# Mutating a minibinder against a clostridial phosphoesterase

Our target is a phosphoesterase from a Clostridia bacterium, or possibly one domain of it. The site is a strand with its neighboring loops and a nearby helix, offering backbone hydrogen bonds, hydrophobic patches and several charges.

Here is the target: MTIVVASDSHYARAMLMNLAEEIRRRGDIDAVIHLGDMEGDAEWLRGRLTIPVYSVPGNCDMKFNAPAEVVATLGGVKVMMCHGHAQRVKYTLDPLAYRAMELGVSVALFGHTHARCLRNEGGVLLLNPGALKDGRYALIEIENGDIKMPRLLEL

And here is our 68-residue starting minibinder: GPNPNPHLELIYFLKDGTEITVEVHKGKIKVTVKPSPENPDAEYEIEVEYDPDKPDEKMKSKKLPKKQ

Predicted starting complex, target first:
């Protein structure tokens, strides 16, 4: 199972189009995770892709109709999705790491900082793909309950 | 693609800090309300069973009592 992780697209339509085209070109992407800023960009991707798009709202998303956190069991791996603003990731990763441990996840995906991050904290992999508006995204690969080292990529 | 119906936990936060978790797995929905310091008594669980292959079958629900 191969998953695209993107965040902080901020209506950068050209980068959204480039990401969608890369997903089609590969042909092996099973899902997209969009970590907010903006939910409207996740909806745009849903309208153009045939694979599932999971999303959470960012701090610039003022809608109350979406969950603040999503935990999905994907390929036998528990994956947490959040934007990171409520977890205060601009100051420290400690609240995110504690929340991920409380939820029993193996991977916590976040955005908000626009800065790529790949760090192991207490057995939880913390991943920020960077900002899609800057052409940055990540891949995670899951095989039989095992997550491979994520790849931090650029369009 | 693989696993079209993953086990999902959708987590919502209310303004008073109340946490609502909607767990979705294999046609079952479980709603858990976690209390907050501002609303310490707001704890209950609702379990709903729904089979999408039997749409005429009545949905079953069970409300668990508050823990005190």
């Amino acid at each position: 199972m191969t998953i695209v992780v993107a965040s902080d697209s901020h209506y950068a339509r050209a980068m959204l189009m480039n990401l969608a085209e890369e997903i089609r070109r590969r042909g092996d992407i099973d899902a997209v995770i969009h970590l907010g800023d903006m939910e409207g960009d996740a909806e745009w991707l849903r309208g153009r892709l045939t694979i599932p798009v999971y999303s959470v709202p960012g701090n610039c998303d003022m809608k109350f109709n979406a969950p603040a956190e999503v935990v999905a069991t994907l390929g036998g791996v528990k994956v947490m999705m959040c934007h990171g603003h409520a977890q205060r990731v601009k100051y420290t990763l400690d609240p995110l790491a504690y929340r991920a441990m409380e939820l029993g996840v193996s991977v916590a995906l976040f955005g908000h900082t626009h800065a790529r991050c790949l760090r192991n904290e207490g057995g939880v992999l913390l991943l920020n793909p960077g900002a899609l508006k800057d052409g940055r995204y990540a891949l995670i690969e899951i095989e039989n309950g095992d997550i491979k080292m994520p790849r931090l990529l650029e369009l | 693609g693989p696993n079209p119906n993953p086990h999902l936990e959708l987590i919502y936060f209310l303004k008073d800090g109340t946490e609502i978790t909607v767990e979705v797995h294999k046609g079952k929905i479980k709603v858990t309300v976690k209390p907050s310091p501002e609303n310490p008594d707001a704890e209950y669980e609702i379990e709903v069973e729904y089979d999408p292959d039997k749409p005429d079958e009545k949905m079953k629900s069970k409300k668990l009592p508050k823990k005190q």

The structures are computed, and every effect on binding is a judgment from predicted interfaces, with nothing measured.

The binder's first strand and the loop before it run along target residues 66 to 74. Each candidate carries mutations in the binder and is compared with the baseline, the best design so far.

## Y to V at position 12

Our first candidate ranks worse. In the binder's first strand, Y12 rests against the target's loop at A66 and P67; with valine, the binder cannot be placed reliably. Aromatic rings stack well on proline, and valine may be too short to cover it.

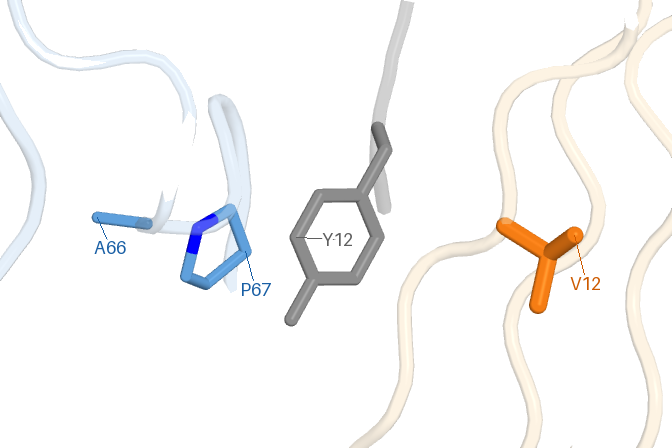
Y to V at position 12, overlaid on the baseline pose near target A66 and P67, with the old side chain gray, the new one orange and target residues blue. Throughout, dashed lines are the polar contacts of just the one model drawn; some don't hold up in repeat predictions, and the text doesn't count them.

## E to L at position 9

This mutation is predicted to be damaging. E9, in the same strand, makes a backbone hydrogen bond and side-chain contact with target V71, plus a salt bridge to K78. Leucine cannot pair with that charge, but its placement is too uncertain to establish the cause.

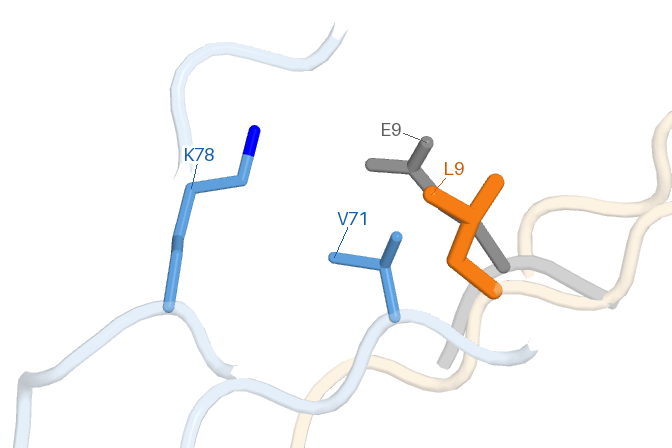
E to L at position 9, overlaid on the baseline pose near target V71 and K78.

## P to V at position 6

Valine is predicted to be tolerated, ranking about the same. The loop proline nestles against target Y54 and L74, whereas valine only grazes them and T73. Binder L8 gains contact with Y54, perhaps offsetting this, while the P2 contact with target D30 and the E9 salt bridge disappear. We keep proline.

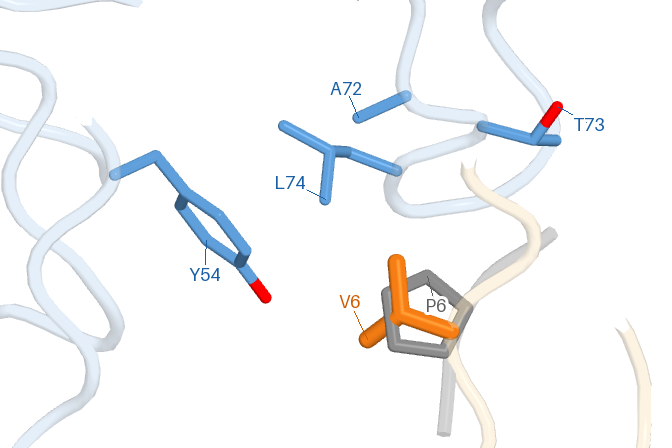
P to V at position 6, with target Y54, A72, T73 and L74.

## Y to F at position 12, F to H at position 13

Together, these rank worse. The original rings cover target A66 through E69. We remove a hydroxyl from one and make the other polar, and the binding arrangement becomes uncertain. Either mutation could be responsible.

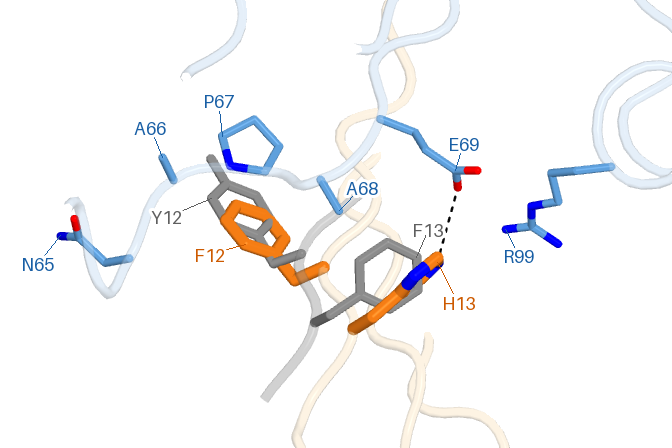
Y to F at position 12 and F to H at position 13, with target N65 through E69 and R99.

## E to D at position 9, F to M at position 13

The modelled interface deteriorates with this pair. Aspartate keeps the charge near target K78 but shortens the reach, and methionine replaces the ring against A68 and E69. No dependable pose emerges to separate their effects.

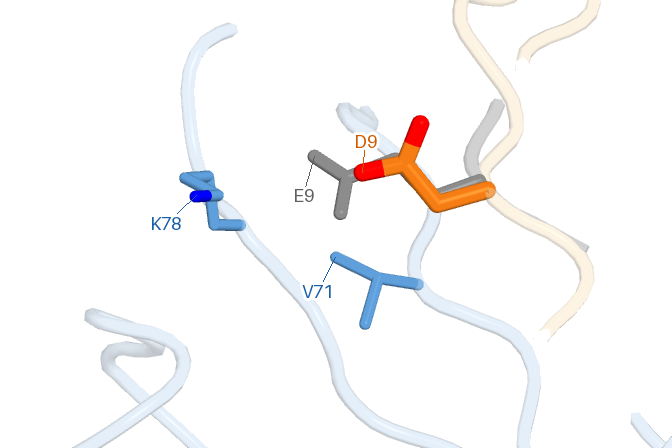
E to D at position 9, with target V71 and K78.

## H to N at position 7, I to G at position 11

This candidate ranks far worse. Binder H7 bonds through its backbone to target T73; I11 does so to A68 and E69, and also contacts L103. Now the pose is unresolved. Glycine may remove packing and loosen the strand, though asparagine could contribute too.

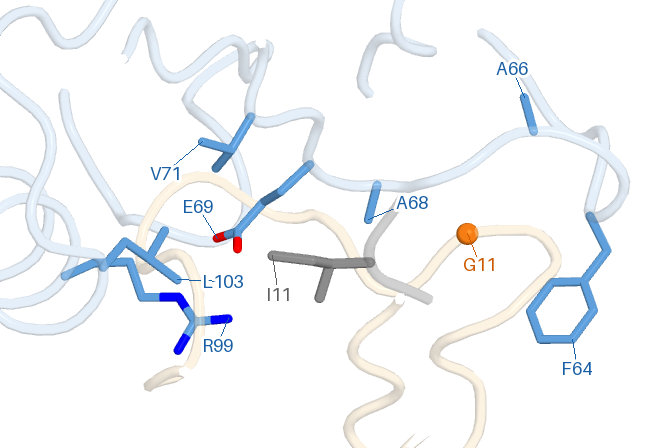
I to G at position 11, overlaid on the baseline pose near target A68, E69, V71 and L103.

## L to Y at position 8

Tyrosine is predicted to be very damaging. L8 lies against target A72, and its replacement leaves no trustworthy pose. A broad, rigid ring with a hydroxyl may fit this hydrophobic spot poorly.

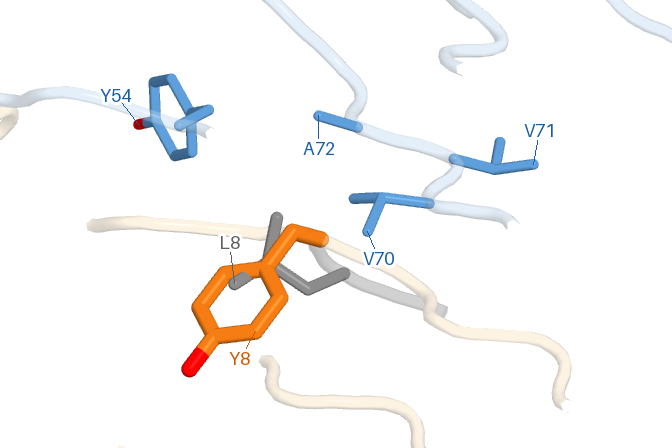
L to Y at position 8, overlaid on the baseline pose near target Y54, V70 and A72.

## P to K at position 6, L to M at position 10

The combination ranks worse, and its placement is unclear. Lysine brings charge where proline met target Y54 and L74, while methionine adds flexibility where leucine met P67 and V70. Either might unsettle the packing.

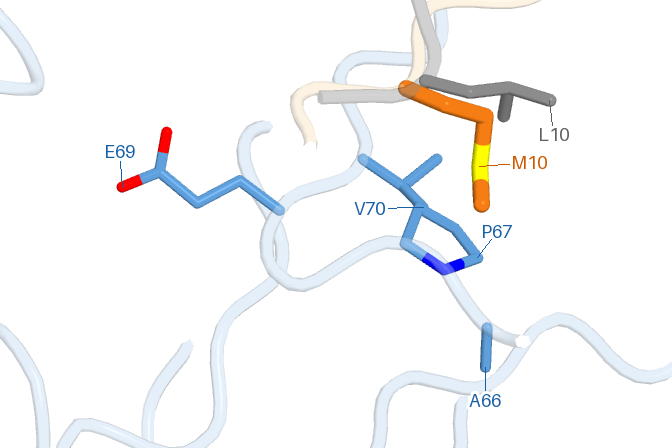
L to M at position 10, overlaid on the baseline pose near target P67 and V70.

## L to Q at position 10, D to S at position 53

With these two, the modelled interface deteriorates and the pose is uncertain. Binder D53, in a loop, had no steady target contact. That makes a polar glutamine facing target P67 and V70 the likelier cause, though it is not tested alone.

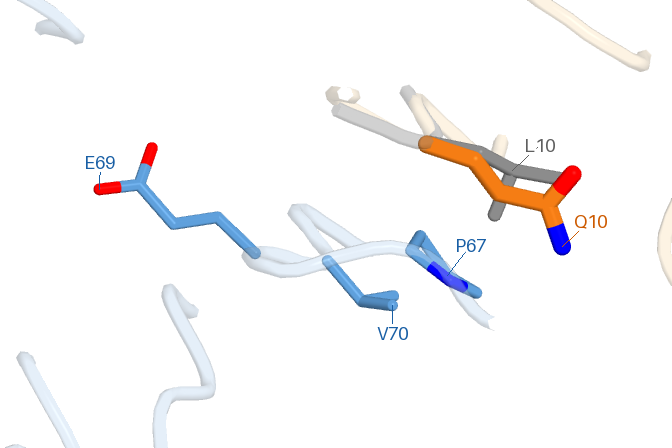
L to Q at position 10, with target P67, E69 and V70.

## F to H at position 13, E to V at position 57

This pair ranks better. Histidine keeps phenylalanine's contacts with target A68 and E69, and its polar ring adds a hydrogen bond to E69. Position 57, in the fifth strand, has no lasting target contact before or after. Meanwhile binder L10 loses target V70, and binder E19 approaches the like-charged E69.

Histidine ranked worse alongside phenylalanine at position 12, so context matters, and we cannot credit it alone. Both mutations enter the baseline.

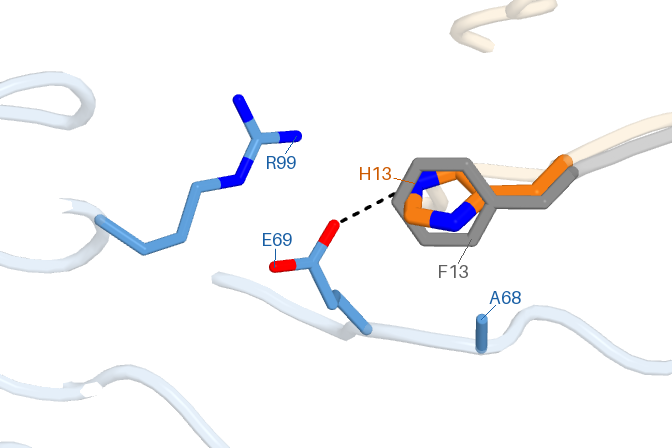
F to H at position 13, with target A68, E69 and R99.

## L to F at position 10, K to P at position 15

These mutations are predicted to be advantageous. Leucine was reaching only target P67; the larger phenylalanine spans P67 and V70. Position 15 makes no steady contact either way, although proline might stiffen its loop.

Binder K54 now touches and hydrogen-bonds to target R46. The E9 salt bridge and H13 hydrogen bond vanish, as does the close approach of E19 to target E69. Better hydrophobic coverage is a plausible explanation, and we carry both mutations forward.

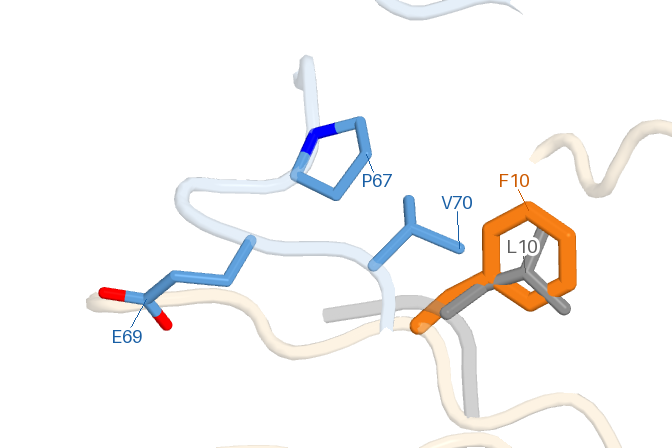
L to F at position 10, with target P67, E69 and V70.

## P to I at position 4, L to I at position 8

The ranking is essentially unchanged. In the binder's opening loop, I4 finds target M1 and D30, where proline had no steady partner. I8 keeps target Y54 but loses A72. Gain and loss may cancel, and the baseline stays.

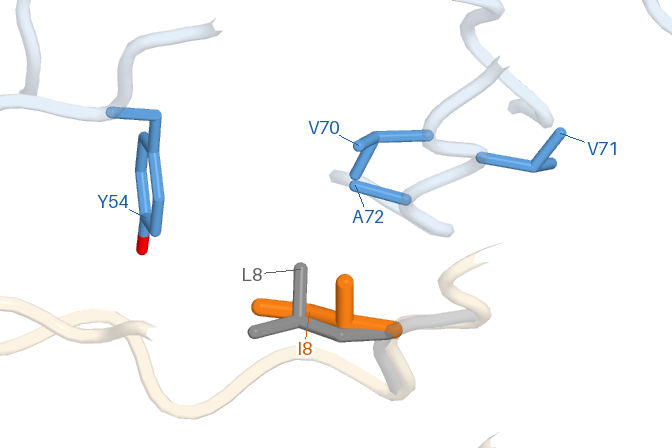
L to I at position 8, with target Y54, V70, V71 and A72.

## P to L at position 6, F to I at position 10

Here the modelled interface deteriorates sharply. L6 keeps target Y54 but loses L74; I10 keeps V70 but loses P67. Binder I11 gives up its backbone bond to A68 and its contact with L103, and Y12 trades N65 for A68. H13 gains hydrogen bonds to target P67 and E69, but these apparently cannot compensate for the disturbed strand.

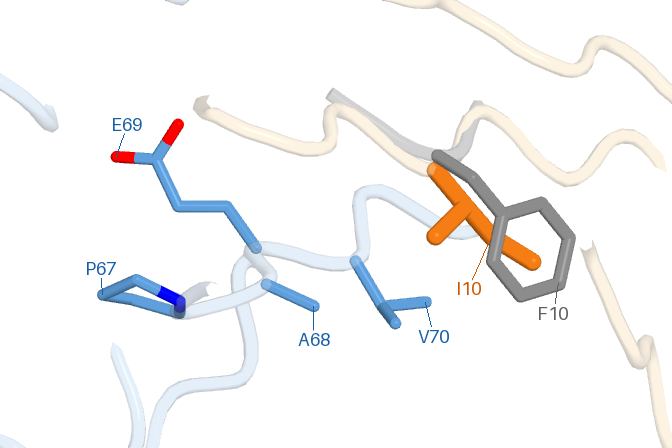
F to I at position 10, with target P67 through V70.

## E to W at position 9

Tryptophan ranks worse. It preserves the backbone bond to target V71 and adds packing against V71 and K78. However, binder P6 loses target Y54, and binder K54 leaves R46. The bulky ring may gain local contact at the expense of the overall fit.

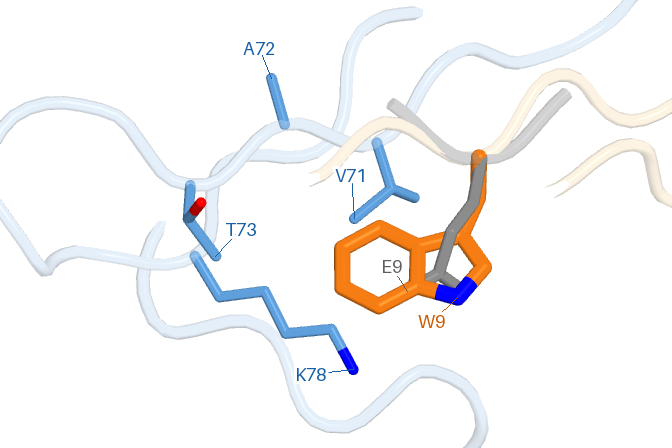
E to W at position 9, with target V71, A72, T73 and K78.

## L to M at position 8

The modelled interface improves with methionine. It touches target Y54 and A72 just as leucine does, so the contacts do not explain the gain. An unbranched, flexible chain may simply settle more comfortably there. M8 joins the baseline.

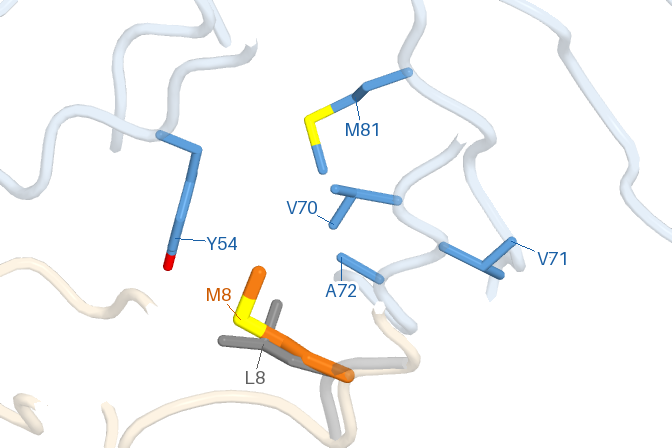
L to M at position 8, with target Y54, V70, A72 and M81.

## P to M at position 6, M to Y at position 59

This pair is predicted to be damaging. In the fifth strand, Y59 leans on target N65, which methionine only brushed. But M6 holds target Y54 without L74, echoing leucine there. That loss may matter, though neither mutation is isolated.

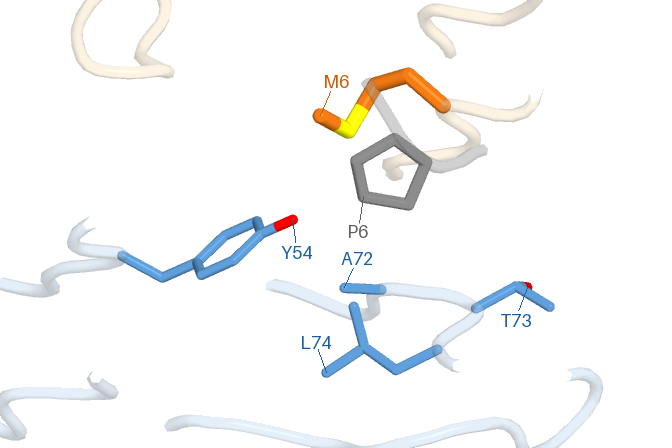
P to M at position 6, with target Y54, A72, T73 and L74.

## N to A at position 3, E to Q at position 19

Both together are predicted to be tolerated, with no clear gain. Loop position 3 remains without a steady partner. In the second strand, Q19 replaces glutamate's salt bridge to target R99 with a hydrogen bond, suggesting a neutral polar partner suffices. The baseline stays.

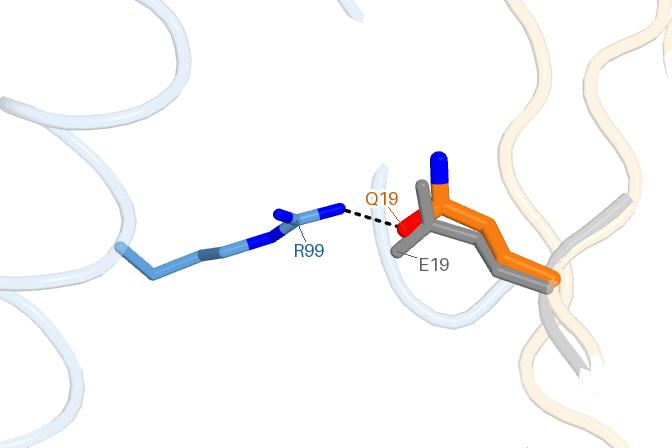
E to Q at position 19, with target R99.

## What this target wants

The best design combines L to M at position 8, L to F at position 10, F to H at position 13, K to P at position 15 and E to V at position 57. It ranks far better than the start, with a confidently predicted interface.

Its sequence is: GPNPNPHMEFIYHLPDGTEITVEVHKGKIKVTVKPSPENPDAEYEIEVEYDPDKPDVKMKSKKLPKKQ

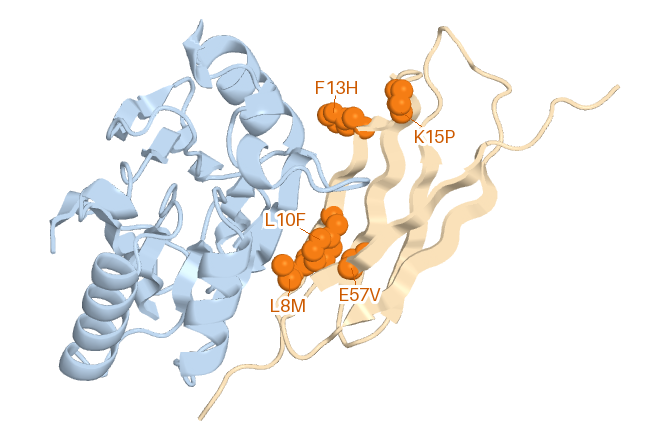
The final complex, with the target pale blue, the binder pale orange and the mutated side chains as orange spheres.

The predictions favor strand pairing, with the backbone of binder positions 7, 9 and 11 bonded to target T73, V71, A68 and E69. Around that, they favor proline at 6 against target Y54 and L74, flexible methionine at 8 against Y54 and A72, and phenylalanine at 10 across P67 and V70. I11 reaches target L103, Y12 covers N65 through P67, and H13 sits against A68.

At the edges, an acidic or neutral polar residue at 19 suits target R99. Binder K54 meets target E43 and R46, and binder P55 touches target Y54, though neither position was varied. Glutamate remains the preferred residue tried at 9, even without its salt bridge.

The predictions argue against tyrosine at 8, leucine or tryptophan at 9, and valine at 12. On the weaker evidence of paired mutations, they also discourage long side chains at 6, glutamine or isoleucine at 10, and glycine at 11.